Engineer: The target is the cupin type-2 domain-containing protein from Anaeramoeba flamelloides.

Target sequence: MSITKTLFIKSNHNGGEHSCFSQNTSSIGTSNVLLIEHSVGQVVDNHAHDEWHMIFIRSGKIQFTVLETEYNAEPGDTLVIPPNTKHSFKVLGEKPCHTLCLTINK

Starting minibinder: SEPPIDELEYRLRLRLRRPDGSIVELDIALRIRRVENEEGEEVYRAIISIERRHLGEREAIREEYEIPGDVSNDELYMAAMQILARAIRQLLN

Co-folded model of the target and the binder:
């Protein structure tokens, strides 16, 4: 039986915006690295995919729902979602949310 | 029951553009192996190596973690992700 626990890491620096951004990179054996801007009010419906999703919040605020648990993420927070785990999100507040997002194959 | 994983390896290469236009390159390698510790107990030894290059300078960091040998394979995957996320978080701050 698989354990599909979501990992949520709060920032110790509270609200720490990151000054770096990524461009498309290659990773050996895994993956896509994206700098994403999520528009104000953006909602993405519940979905799942076959990769680990590692999401670093760089600015803005966003609510993720993973399975049935809500995570209100702020700059400096990190969310790790296991493969084949349903999740959705909604951008909060009046500003876009910027993330660095890694997808990692098992 | 499922046999324990003997070894996991992840290698990531990231190129991050800073606001000033400069490029930070990161080579991250994580290797986790099932080994016997000094007390004769089976554990997982995780070694993460990070090489950072920025503006002609190179920095290398190596860290080692011990993970209990009785974790499930799924728990081991999560531990690997936690180690990777921790390393990347430090570089983003």
């Amino acid at each position: 039986m698989s354990i599909t626990k979501t990992l949520f890491i709060k920032s110790n620096h509270n609200g720490g915006e990151h000054s770096c951004f990524s461009q498309n990179t290659s990773s050996i054996g895994t993956s896509n690295v994206l700098l994403i801007e999520h528009s104000v009010g953006q909602v993405v419906d519940n979905h799942a995919h076959d990769e680990w999703h590692m999401i670093f919040i760089r600015s803005g605020k966003i609510q993720f729902t993973v399975l049935e648990t809500e995570y209100n993420a702020e700059p400096g927070d990190t969310l790790v979602i296991p493969p084949n785990t349903k999740h959705s999100f909604k951008v909060l507040g009046e500003k876009p949310c910027h993330t660095l997002c890694l997808t990692i194959n098992k | 029951s499922e046999p324990p994983i003997d070894e996991l390896e992840y290698r990531l290469r990231l190129r991050l553009r800073r606001p000033d236009g400069s490029i930070v390159e990161l080579d991250i390698a994580l290797r986790i192996r099932r080994v016997e510790n000094e007390e004769g107990e089976e554990v997982y030894r995780a070694i993460i190596s990070i090489e950072r290059r920025h503006l002609g300078e190179r920095e290398a960091i190596r860290e080692e973690y011990e993970i209990p040998g009785d974790v499930s394979n799924d728990e081991l995957y999560m531990a690997a992700m936690q180690i990777l996320a921790r390393a990347i978080r430090q570089l983003l701050n």

Analyst: Every structure here, and every gain, loss or tie in binding, is computed rather than measured.

Engineer: Binder Leu92 rests against target His18, Phe56 and Leu100, with a backbone hydrogen bond to His18. Does L92T tend to improve or spoil predicted binding?

Analyst: It tends to spoil it, and the variant has no reliable pose. Threonine is probably too short and polar for this largely hydrophobic patch.

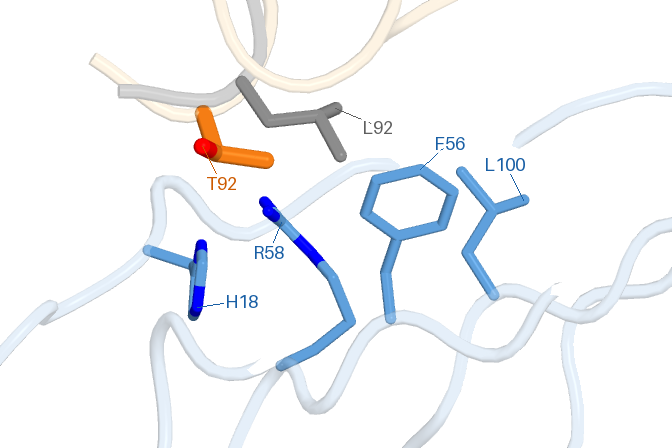
L92T, with the old side chain gray, the new one orange, and target His18, Phe56 and Leu100 blue. Dashes in these pictures mark polar contacts in a single prediction; some don't hold up in repeat predictions, and the text doesn't count them.

Engineer: Binder Asp74 touches target Ile3. After D74Q, is the binder predicted to bind more or less avidly?

Analyst: Less avidly, it seems. Its placement becomes uncertain, and the old contact doesn't explain why.

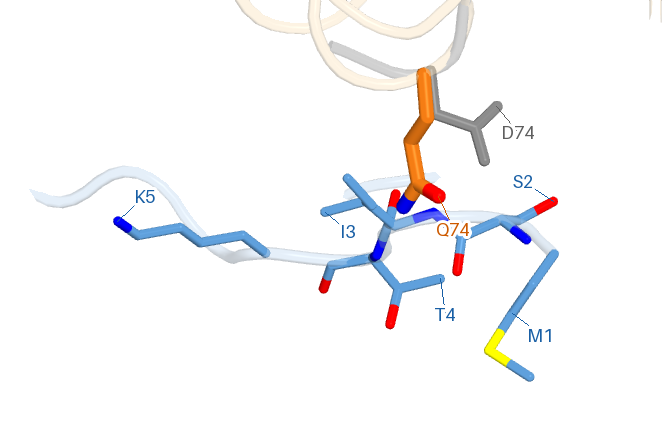
D74Q laid onto the baseline pose, near target Met1, Ile3 and Lys5.

Engineer: Binder Arg11 pairs backbones with target Ile28, Leu16 touches target Cys20, and Met81 sits among target Trp52, Met54, Val80 and Ile104. Could R11Y/L16F/M81Y boost predicted affinity?

Analyst: No, it likely reduces it sharply, leaving no dependable pose. Rigid tyrosine may not fit where flexible methionine does, though the mutations aren't separated.

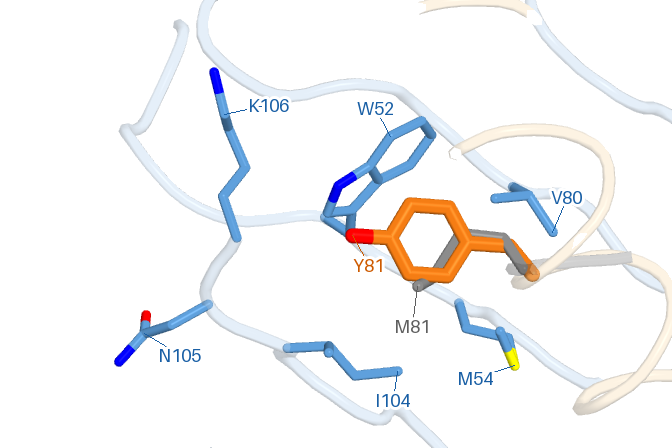
M81Y laid onto the baseline pose, among target Trp52, Met54, Val80 and Ile104.

Engineer: Binder Arg89 hydrogen-bonds to target Thr78 and the backbone of Ile9, Lys10 and Gly76. Binder Arg18 and Leu84 graze target Ser19 and Met54, respectively. Does R18L/L84I/R89H improve or spoil modelled binding?

Analyst: It tends to spoil it. The new contacts are uncertain, but histidine may be too short to reach arginine's partners.

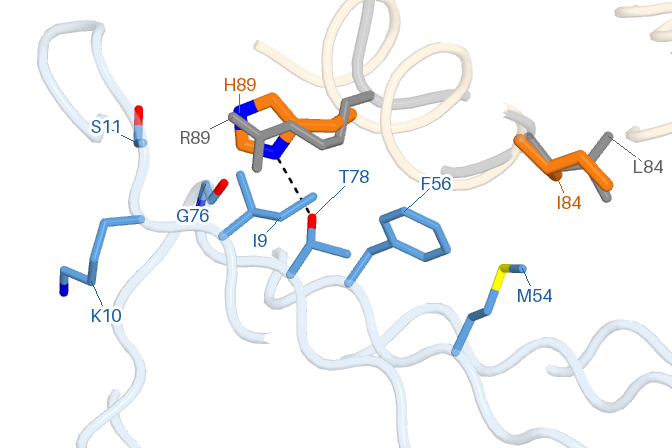
R89H and L84I, with target Ile9, Met54, Gly76 and Thr78.

Engineer: R15H/R89L/L92I changes those same Arg89 and Leu92 sites, plus binder Arg15, which brushes target Ser22 and Gln23. Is predicted binding tighter or weaker?

Analyst: Weaker, it seems, with no clear docking position. Leucine cannot make side-chain hydrogen bonds at 89, which may account for part of the loss.

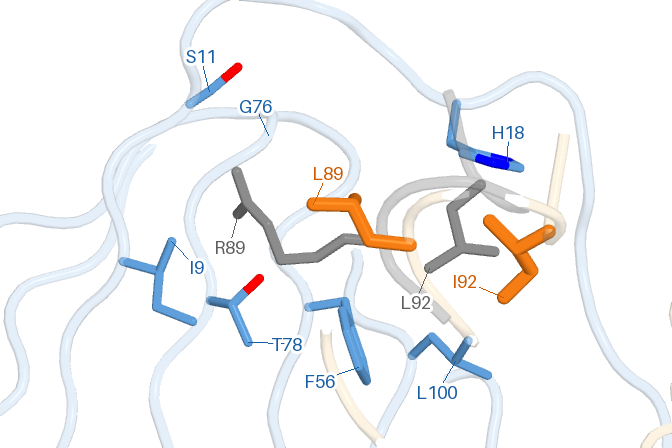
R89L and L92I laid onto the baseline pose, near target His18, Phe56 and Thr78.

Engineer: Tyr10, on the binder's first strand, leans on target Ile104. Could Y10Q boost predicted binding?

Analyst: No, it likely reduces it, and the pose becomes doubtful. Glutamine presumably covers that hydrophobic side chain less well than the tyrosine ring.

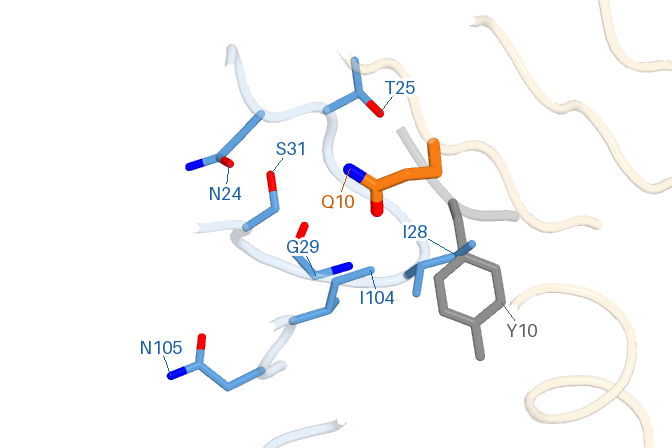
Y10Q, with target Ile28, Ser31 and Ile104.

Engineer: Binder Asn93 makes a backbone hydrogen bond to target His18. Does R18V/R89Y/N93Q, which also replaces lightly engaged Arg18 and hydrogen-bonding Arg89, improve or spoil computed binding?

Analyst: It tends to spoil it, and no trustworthy arrangement emerges. Tyrosine may fit poorly into arginine's polar site, but any of the mutations could contribute.

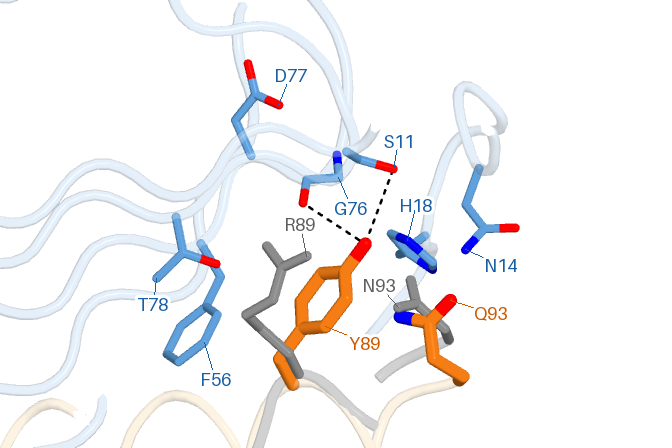
R89Y and N93Q, with target Ser11, His18, Gly76 and Thr78.

Engineer: Binder Pro19, in a loop, has no consistent target contact. After P19S, is modelled binding stronger or weaker?

Analyst: Apparently neither; it looks unchanged. Serine reaches target Phe21, but probably buries too little surface to matter. The starting design remains the baseline.

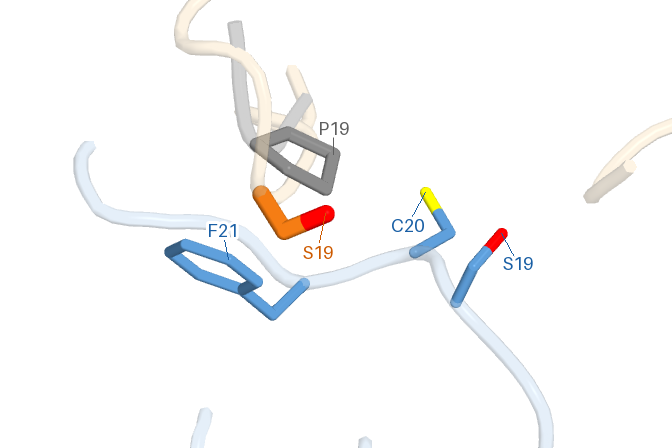
P19S beside target Ser19, Cys20 and Phe21.

Engineer: Binder Arg13 and Arg18 skim target Thr25 and Ser19, while Met81 occupies the patch around target Trp52. Could R13L/R18V/M81F boost predicted affinity?

Analyst: No, it likely reduces it greatly, and the binder cannot be placed reliably. Another steep loss with an aromatic at 81 suggests crowding, though neither variant isolates it.

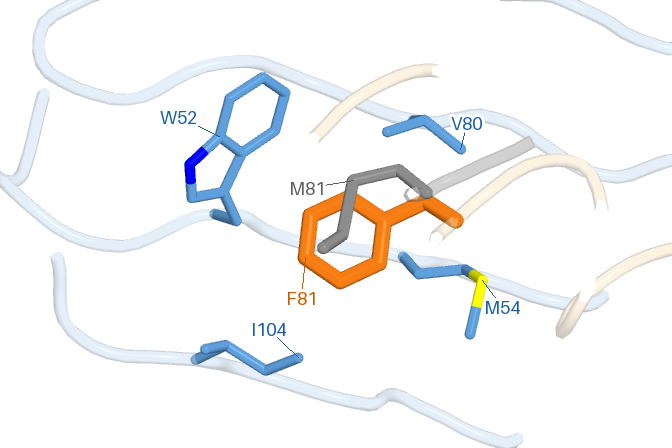
M81F among target Trp52, Met54, Val80 and Ile104.

Engineer: Binder Leu12 lies against target Leu102. Does L12H tend to improve or spoil predicted binding?

Analyst: It tends to spoil it. The pose is unresolved, but a bulky polar ring may sit badly beside that leucine.

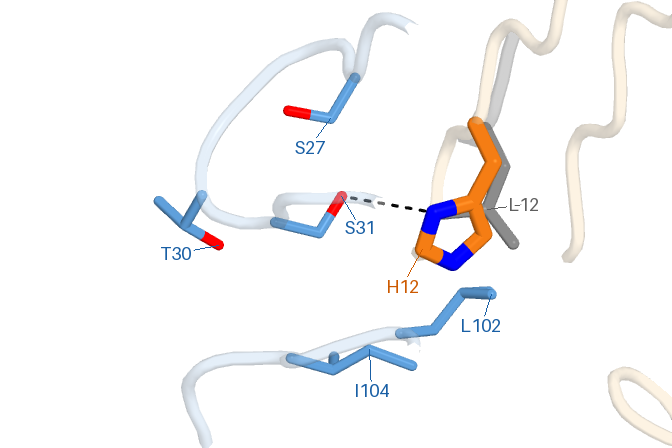
L12H near target Ser31, Leu102 and Ile104.

Engineer: Back at binder Pro19, which lacks a steady partner, does P19L make the modelled binder bind more or less avidly?

Analyst: Far more avidly, it seems, and this becomes the baseline. Leu19 meets target Cys20, binder Leu16 and Arg18 gain contact with target Phe21, and binder Arg17 pairs backbones with target Ser22. Since serine made no difference, removing proline seems insufficient; leucine's hydrophobic bulk probably helps seat the neighbouring strand.

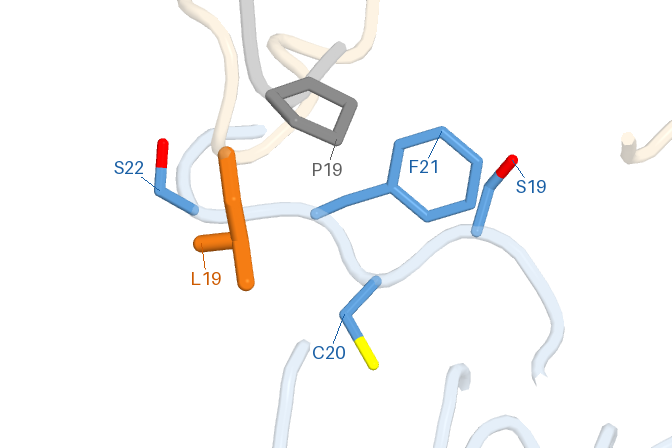
P19L beside target Cys20, Phe21 and Ser22.

Engineer: In this baseline, binder Arg13 touches target Ile28, Gln82 touches target Leu7, and Arg89 rests on target Ile9 and Phe56. Could R13Y/Q82N/R89Q boost predicted binding?

Analyst: Yes, it likely does, and all three carry forward. Tyr13 keeps the Ile28 contact, and Asn82 hydrogen-bonds to the target backbone at Ile3 and Thr6. Gln89 bonds to target Thr78 and the backbone of Ile9 and Gly76. Amides suit exposed backbone groups, which may outweigh lost packing such as binder Met81 against target Val80, but no single mutation can take the credit.

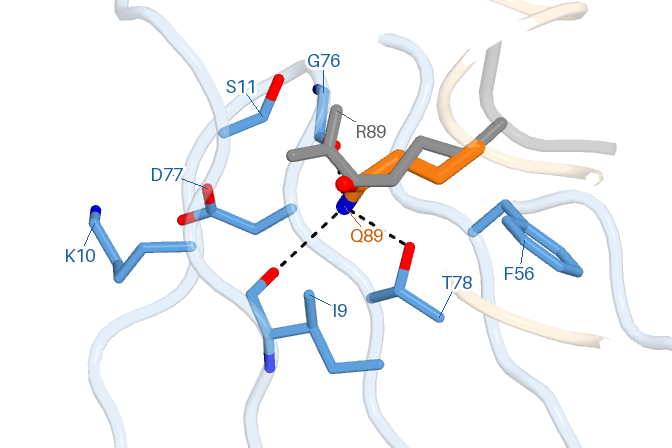
R89Q with target Ile9, Phe56, Gly76 and Thr78.

Engineer: Binder Tyr10, Tyr13 and Leu84 contact target Ile104, Ile28 and Met54, respectively. Does Y10W/Y13V/L84F improve or spoil computed binding?

Analyst: It tends to spoil it. Phe84 keeps Met54, but Trp10 only grazes target Ile28, and Val13 hardly reaches target Asn24 and Thr25. Losing the packing of both tyrosines is a plausible cause.

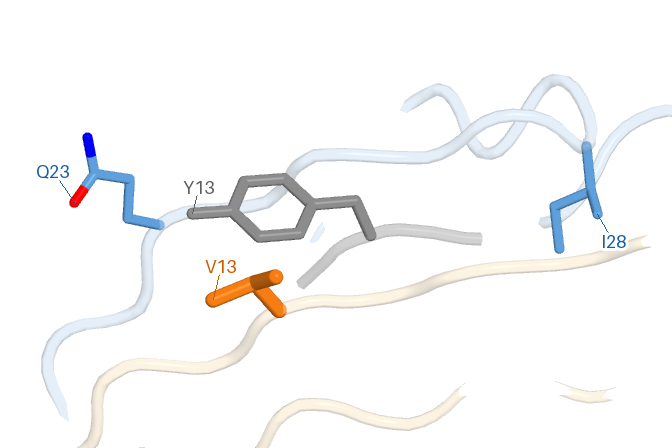
Y13V with target Gln23 and Ile28.

Engineer: Binder Tyr13 covers target Ile28, and Leu19 now touches target Phe21 and Ser22. Binder Leu92 meets target Phe56 and makes a backbone hydrogen bond to Arg58. After Y13V/L19P/L92Q, is predicted binding tighter or weaker?

Analyst: Much weaker, it seems, and the binder shifts. Val13 makes only glancing contact, Pro19 lies against target His18, and Gln92 bonds to Arg58 but leaves Phe56. Undoing the helpful Leu19 and making 92 polar probably both hurt.

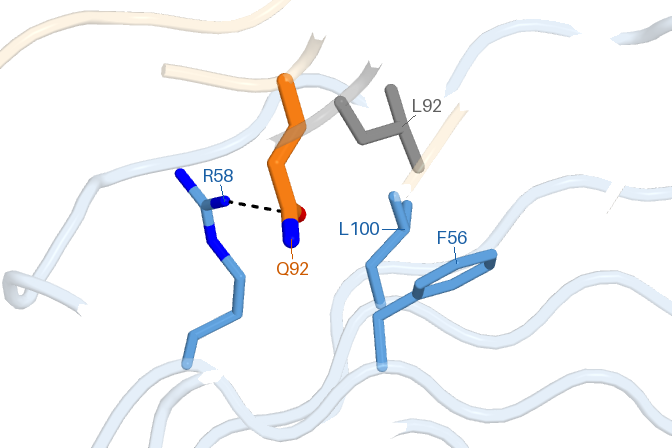
L92Q near target Phe56, Arg58 and Leu100.

Engineer: Binder Glu9 has no stable contact, Leu12 now only brushes target Ser31, Leu102 and Ile104, and Arg18 skims target Cys20 through Ser22. Could E9Y/L12T/R18K boost predicted affinity?

Analyst: Yes, it likely boosts it, making this the baseline. In a shifted pose, Tyr9 lies against target Thr25 and pairs backbones with Ser27. Thr12 hydrogen-bonds to target Asn24, and Lys18 forms a salt bridge with target Glu17, despite the like-charged Arg58 nearby. Binder Tyr13 leaves target Ile28, but together the mutations seem to give loosely engaged strand positions better partners.

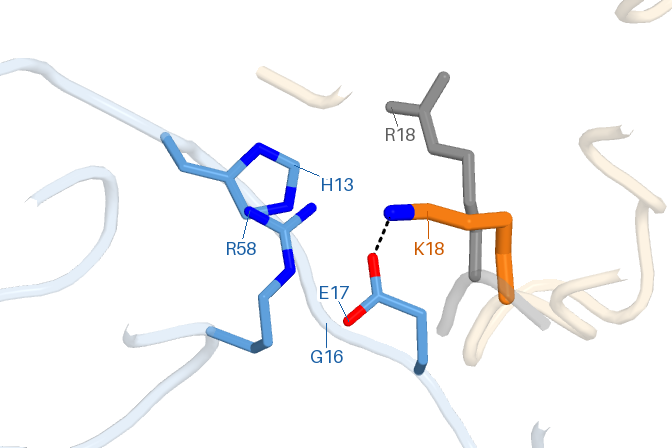
R18K, with the old binder laid onto the new pose, near target Glu17 and Arg58.

Engineer: Binder Thr12 and Lys18 hold target Asn24 and Glu17, while Met78 touches target Thr4, Lys5 and Trp52. Does T12M/K18N/M78W improve or spoil modelled binding?

Analyst: It tends to spoil it. Trp78 spreads onto target Leu7, Val80 and Pro82, but Met12 loses the hydrogen bond and Asn18 trades the salt bridge for contact with target Phe21. The pose moves, and binder Tyr9 loses its backbone pairing. Extra helix packing apparently cannot repay the strand's losses.

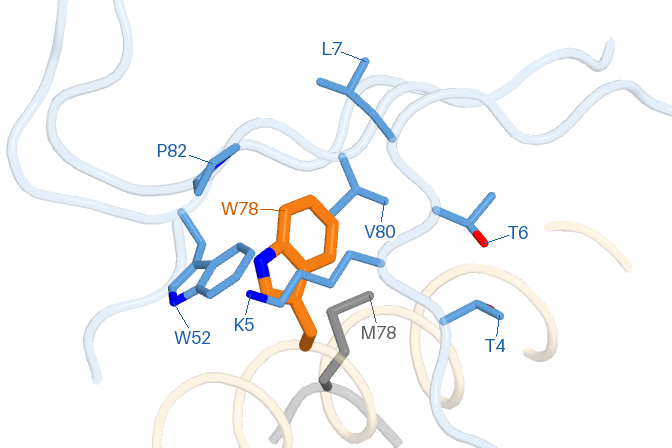
M78W with target Lys5, Leu7, Trp52, Val80 and Pro82.

Engineer: Binder Tyr77 contacts target Ile28 and Trp52, Leu84 contacts target Met54, and Gln89 bonds to target Ile9, Gly76 and Thr78. After Y77V/L84V/Q89W, is the binder expected to bind more or less avidly?

Analyst: Far less avidly, it seems. Both valines keep their partners, but Trp89 retains only the Gly76 hydrogen bond, and binder Leu92 and Asn93 lose bonds to target Arg58 and Asn12. Tryptophan may disturb the helix end, though the smaller valines could also contribute.

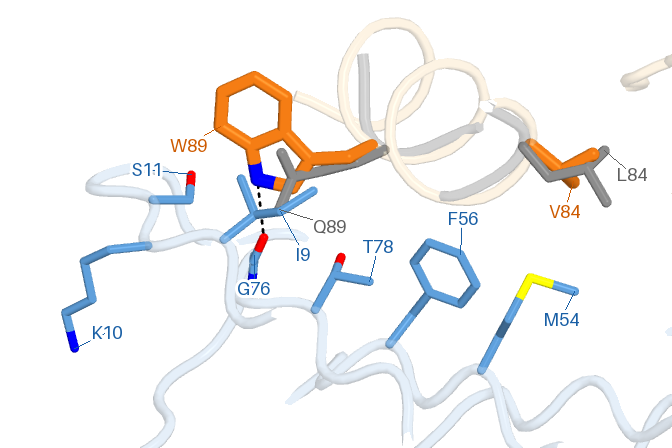
Q89W and L84V, with target Ile9, Met54, Gly76 and Thr78.

Engineer: Which design comes out best overall?

Analyst: The one carrying E9Y/L12T/R13Y/R18K/P19L/Q82N/R89Q. It is predicted to bind far better than the start, with a confidently modelled interface.

Final sequence: SEPPIDELYYRTYLRLRKLDGSIVELDIALRIRRVENEEGEEVYRAIISIERRHLGEREAIREEYEIPGDVSNDELYMAAMNILARAIQQLLN

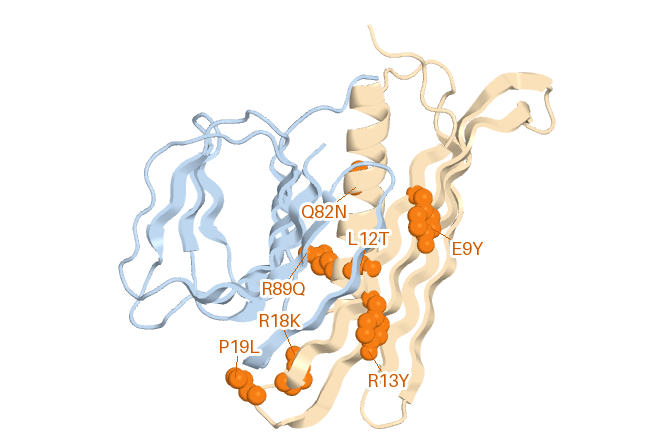
The final complex, with the target pale blue, the binder pale orange, and side chains that differ from the start as orange spheres.

Engineer: What does this target want from a binder?

Analyst: The predictions favor a strand and adjoining loop that pair with the target's backbone between Gly16 and Ser27, plus a helix covering target Trp52, Met54 and Phe56.

Along the binder's strand and loop, the clearest preferences are hydrophobic leucine at 19 and tyrosine at 10, the latter against target Ile104. Aromatic Tyr9, small polar Thr12 and positive Lys18 are favored as a group.

On the helix, they favor flexible methionines at 78 and 81, leucine at 92 against target Phe56, and glutamine at 89 to bond with target Thr78 and nearby backbone. Of these, only position 92 is tested alone.

They disfavor L92T, Y10Q, L12H and D74Q individually. Combined mutations also warn against aromatics at 81, rings or leucine at 89, and adding bulk at the expense of the strand's hydrogen bonds and salt bridge.